# Mutating a minibinder against a Roseomonas phage tail assembly protein

The target was a phage tail assembly protein from Roseomonas.

Target sequence: MSDDTEEAAFPATLTITLDPPVHFSGKDYTEVTLREPSTQQFADAQDLGGIRSVQHLVHVVGGVPKAVAALIPISKTMQADAFFAHFTRPAPATSRR

Starting binder: ESEAEELIKMMKSVGEKNPKLREILEEFIKFLKEVVKKYGEKSPPFKFMSNFAKDFLEIAKKQ

All structures and mutation effects here were predicted by computation, and none was measured in an experiment.

## Round 1: P44I and D55N

Together, P44I and D55N probably left the binder holding the target about as tightly, going by the prediction. In the binder's third helix, isoleucine rested against target T88 as proline had. N55 kept the aspartate's hydrogen bond to the backbone of target I51, though not the one to G50. An amide can still form hydrogen bonds, which may be why the missing charge was tolerated. The starting design stayed in place.

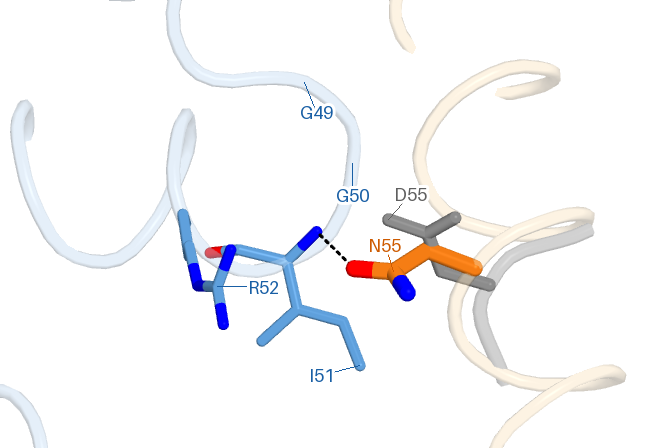
D55N beside target G49, G50, I51 and R52, with the old side chain in gray, the new one in orange and the target's residues in blue. Here and below, any dashes link polar atoms that lie close in one sampled model; the text counts only contacts that most of the models share.

## Round 2: K17A and F28M

K17A with F28M was expected to improve binding, and the pair was carried forward. Binder position 17, in the first helix, made no lasting target contact before or after. In the second helix, M28 lay against target M78 as the phenylalanine had, and binder E27 now reached M78 too. A flexible methionine may have let this helix settle more closely, but neither mutation was tested alone.

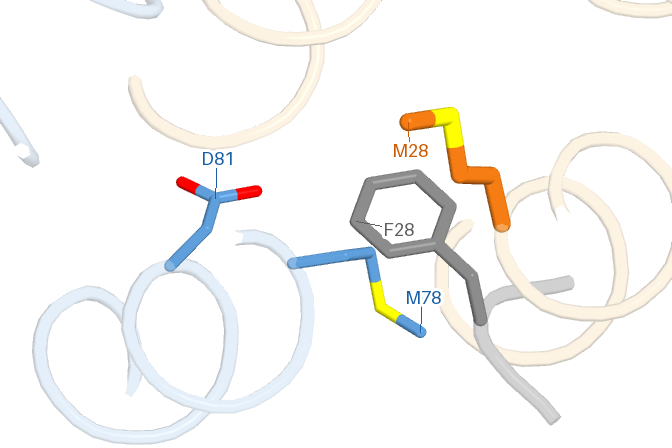
F28M with target M78 and D81.

## Round 3: P45M, F52L and D55N

For P45M, F52L and D55N, predicted binding deteriorated sharply relative to the best design so far. The variant could not be placed reliably on the target. Beforehand, binder P45 had touched target T88 and R89, while binder F52 had nestled among target G50, I51, V54, I74, T77, M78 and D81. Since D55N had been tolerated in round 1, I suspected the loss of the large ring or the rigid proline, both in the third helix.

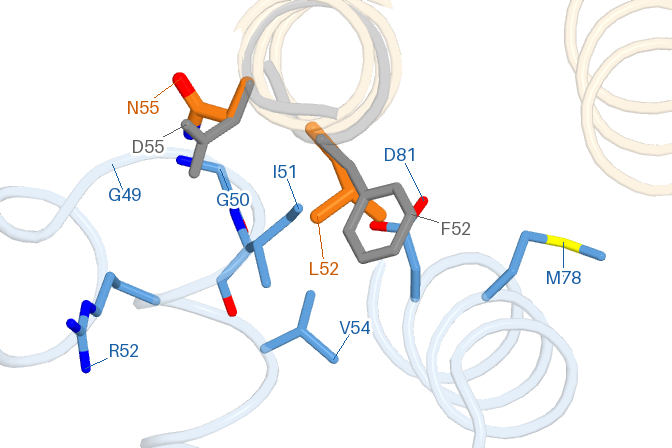
F52L and D55N superimposed on the earlier design's pose, near target G50, I51, V54, M78 and D81.

## Round 4: P44G

As far as modelled binding went, P44G was detrimental. The binder's proline had packed against target T88, whereas glycine made a backbone hydrogen bond to that residue. The bond apparently did not make up for the missing side chain, and glycine may also have loosened the start of the third helix. Proline was retained.

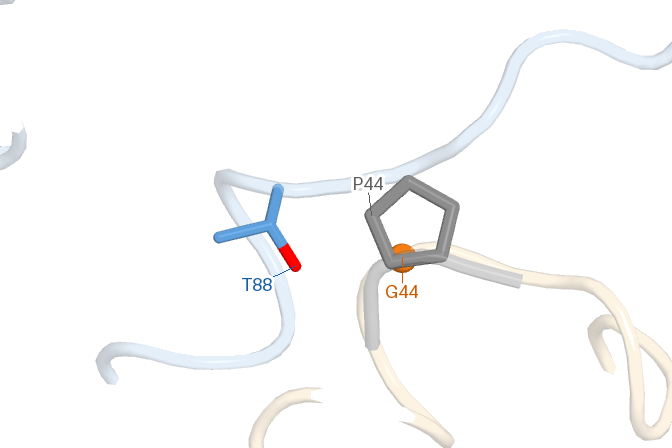
P44G next to target T88.

## Round 5: F52Y

My read on F52Y from the prediction: probably a large loss in affinity. No dependable bound arrangement emerged, although the mutation added only a hydroxyl. Binder F52 had occupied a largely nonpolar site that included target I51, V54, I74 and M78. The site plausibly lacked either the room for that hydroxyl or a well-placed partner for it, and phenylalanine stayed.

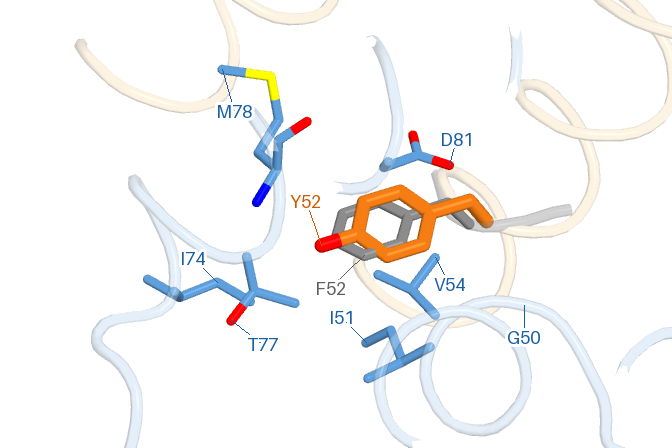
F52Y overlaid on the earlier design's pose, among target I51, V54, I74, T77, M78 and D81.

## Round 6: M49N

When M49N was made in this binder, predicted binding went down steeply. M49, on the binder's third helix, had covered target A82 and A85, and with asparagine the binding mode became uncertain. Alanine side chains offer a polar amide nothing to bond with, so this patch seemed to need the longer, greasy methionine.

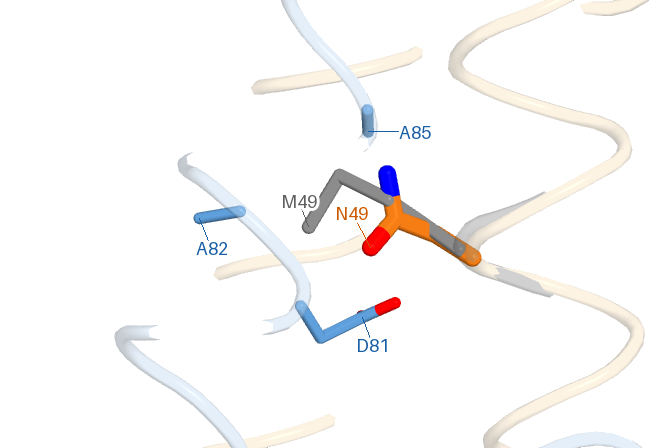
M49N with target D81, A82 and A85.

## Round 7: F48H, N51F and F56M

As modelled, F48H, N51F and F56M probably left the binder gripping the target far less tightly. These third-helix mutations gave no trustworthy complex. Binder F48 had sat among target F42, V54, D81, F84 and A85, binder N51 had only grazed target G50, and binder F56 had leaned on target I51 and I74. Putting a polar histidine in a mostly hydrophobic pocket was one likely cost, but the effects could not be separated.

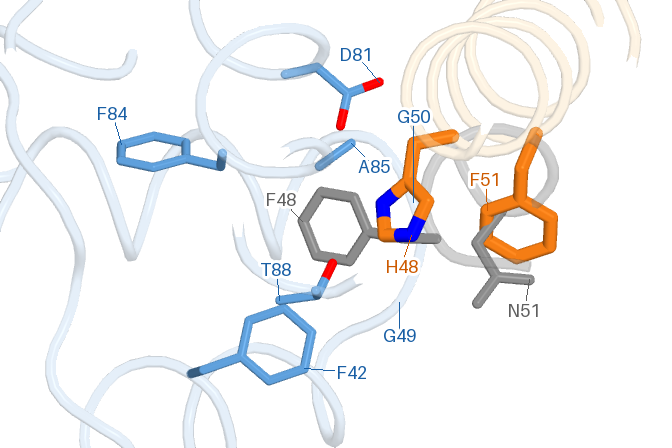
F48H and N51F with target F42, G50, D81, F84 and A85.

## Round 8: F31M

F31M was expected to strengthen binding, and it joined the best design so far. Both the old and the new side chain met target M78 from the binder's second helix, while binder F48 gained a contact with target T88. The unchanged partner at position 31 explained little, though a slimmer, more adaptable side chain may have allowed a better overall fit.

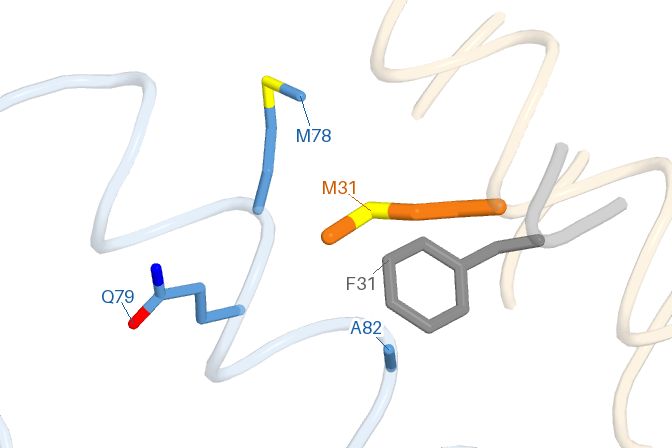
F31M beside target M78, Q79 and A82.

## Round 9: I59Q

With I59Q, computed binding deteriorated greatly against the best design so far. Binder I59, late in the third helix, had only brushed target I51, yet the glutamine variant had no convincing position on the target. So marginal a contact did not explain the drop. Isoleucine may instead have supported the binder's own hydrophobic packing.

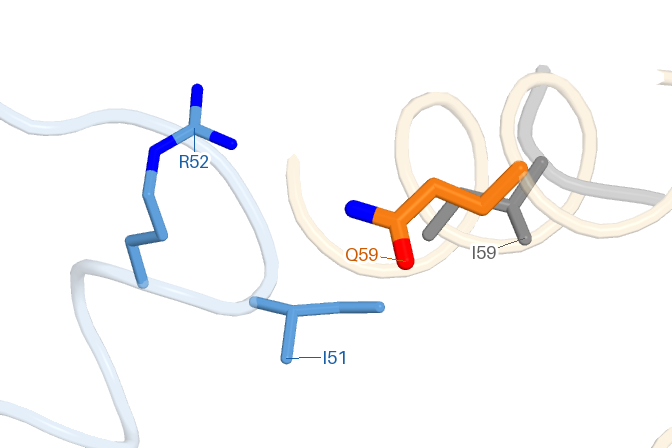
I59Q near target I51 and R52.

## Round 10: M28Y, E34G and K42D

In terms of predicted binding, M28Y, E34G and K42D were beneficial, and all three were kept. Binder Y28 preserved the packing against target M78 and added a hydrogen bond to target D81, whose carboxylate is a natural partner for a hydroxyl. Binder positions 34, in the second helix, and 42, in a loop, had no persistent target contact in either form.

Elsewhere, binder M31 picked up target A82, and target M78 gained binder F56 while losing binder E27. The new hydrogen bond was an appealing explanation, but no variant isolated it.

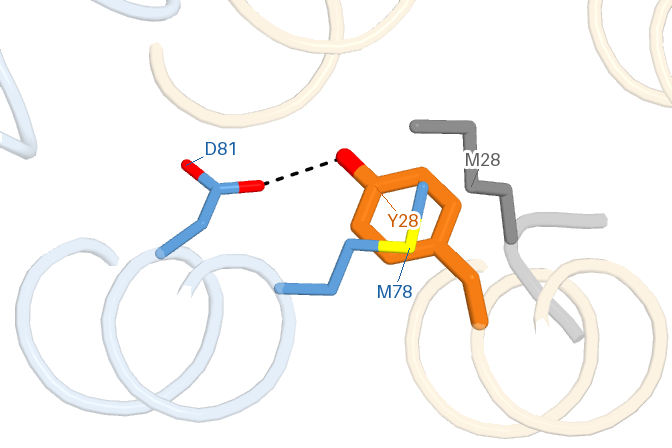
M28Y with target M78 and D81.

## Round 11: K61R

My take on K61R: probably no real difference in computed affinity. Neither lysine nor arginine engaged the target steadily from this spot near the end of the binder's third helix, and the positive charge was conserved. The mutation was not adopted.

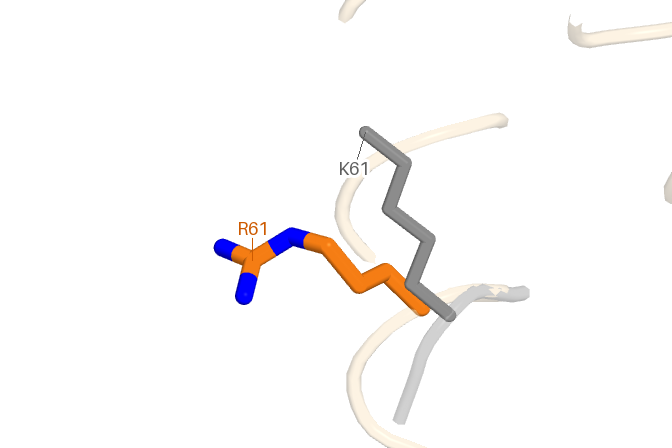
K61R, with no target residue near enough to be drawn.

## Round 12: L25W, M31F and F56K

Once L25W, M31F and F56K were introduced, modelled binding fell a long way. The new contacts could not be read because the placement was unreliable. Binder L25, in the second helix, had scarcely reached target M78, binder M31 had met target Q79 and A82, and binder F56 had covered target I74 and M78. Earlier designs had accommodated F31, so the likelier problems were a charged lysine on a nonpolar patch or an oversized tryptophan.

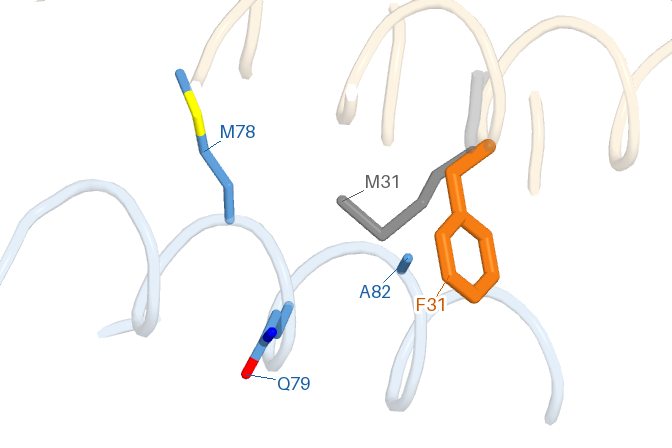
M31F placed on the earlier design's pose, beside target M78, Q79 and A82.

## Round 13: F48L

F48L probably left the binder attached much less tightly, according to the prediction. Binder F48 had contacted target F42, V54, L57, D81, F84 and A85, of which leucine retained only F84 and A85. Binder D55 gained packing against target G50, but binder F56 lost target M78. Being hydrophobic was apparently not enough here, and the pocket seemed to require the ring's size and reach.

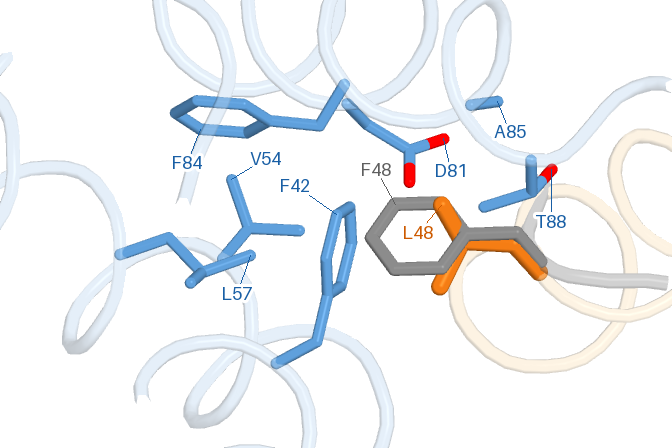
F48L among target F42, V54, L57, D81, F84, A85 and T88.

## Round 14: Y39H and P44Y

Y39H with P44Y was expected to weaken binding severely. In the binder's second helix, H39 still lay against target R89 but lacked the tyrosine's hydrogen bond to target H86. Binder Y44 still touched target T88 but lost the backbone hydrogen bond that proline was by then making to it, and binder P45 slipped off target A85. This end of the interface seemed sensitive to geometry, though either mutation could have been responsible.

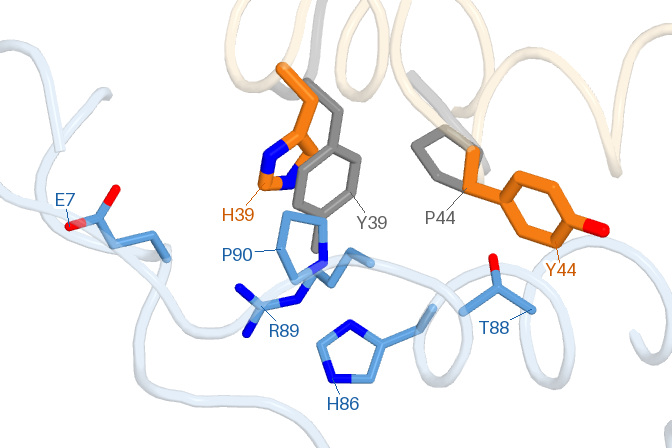
Y39H and P44Y with target H86, T88, R89 and P90.

## Round 15: I24V

For I24V, predicted binding persisted essentially unchanged relative to the best design so far. Valine, on the binder's second helix, reached target S75 and M78 just as isoleucine had. Both are branched and nonpolar, so the extra carbon appeared dispensable. With nothing gained, isoleucine stayed.

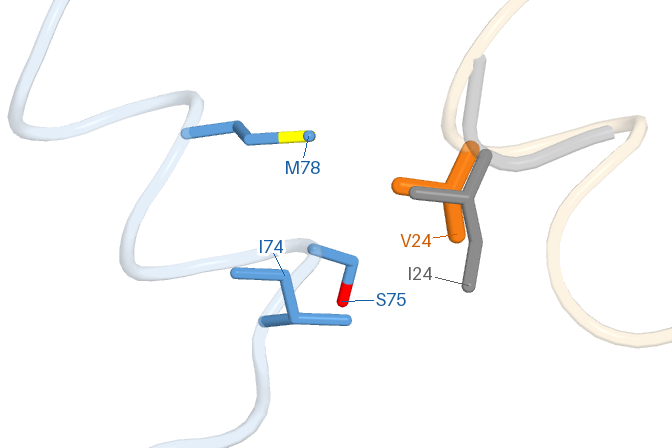
I24V beside target I74, S75 and M78.

## Round 16: I24F and Y39Q

Where computed binding was concerned, I24F with Y39Q was detrimental. Binder F24 kept target S75 but lost M78, and binder Q39 merely skimmed target R89 and P90, with no hydrogen bond to H86. New packing of binder L25 on target M78 and binder Y28 on target D81 apparently did not compensate. Both replacements of Y39 had now lost the H86 bond, although each came with another mutation.

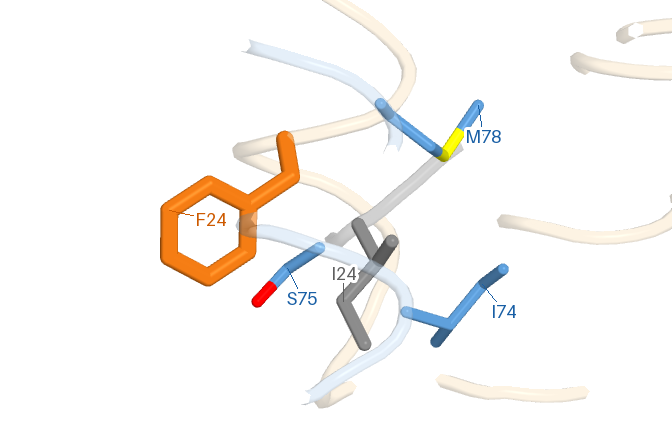
I24F beside target I74, S75 and M78.

## Round 17: L32V

My read on L32V: probably a gain in predicted affinity, so it was kept. Neither side chain made a stable target contact from the binder's second helix, and the only contact change was that binder I24 let go of target S75. The contacts did not explain the gain, which might have come from repacking within the binder.

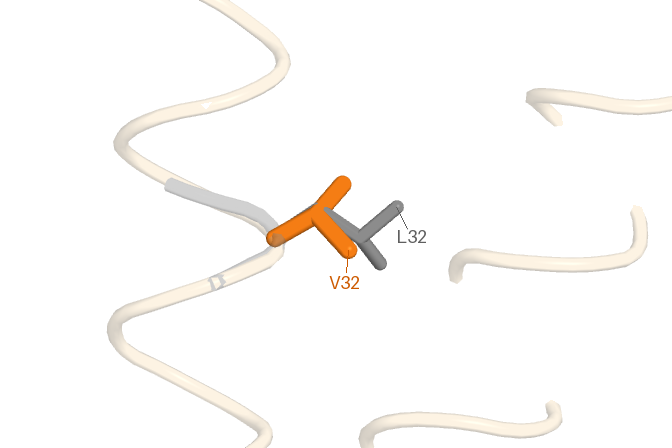
L32V, with no target residue close enough to be shown.

## The best design and what the target favored

The overall best design came from round 17 and carried K17A, F28Y, F31M, L32V, E34G and K42D. It was predicted to bind far better than the start, with a confidently modelled interface.

Final binder: ESEAEELIKMMKSVGEANPKLREILEEYIKMVKGVVKKYGEDSPPFKFMSNFAKDFLEIAKKQ

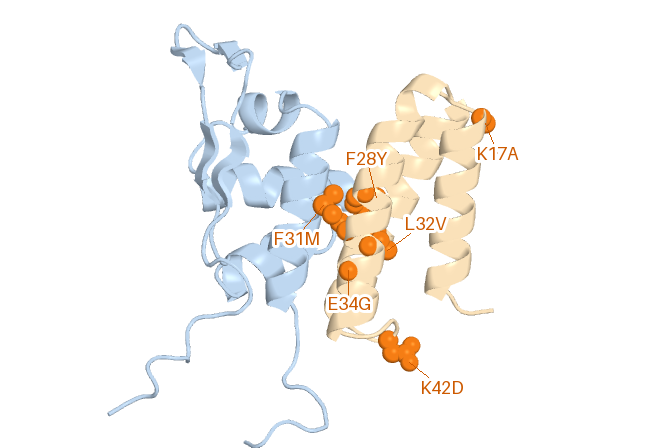
The whole final complex, with the target in pale blue, the binder in pale orange and the side chains that differ from the start as orange spheres.

The predictions favored a hydrophobic face on the binder's third helix. Phenylalanine at 48 filled the pocket around target F42, V54, L57 and F84, and phenylalanine at 52 sat among target I51, V54, I74 and M78. Alongside them, binder M49 covered target A82 and A85, and binder F56 covered target I51, I74 and M78.

On the second helix, they favored isoleucine or valine at 24, tyrosine at 28 and methionine at 31, all gathered around target M78, plus valine at 32 outside the contact surface. Hydrogen bonds ran from binder Y28 to target D81, from binder Y39 to target H86 and from binder D55 to the backbone of target I51, while binder P44 and P45 lay against target T88.

The clearest things to avoid, judging by single mutations, were shrinking binder F48, adding a hydroxyl to F52, making M49 or I59 polar, and putting glycine at 44. The predictions also leaned against replacing binder Y39 or F56, though that evidence came only from combined mutations.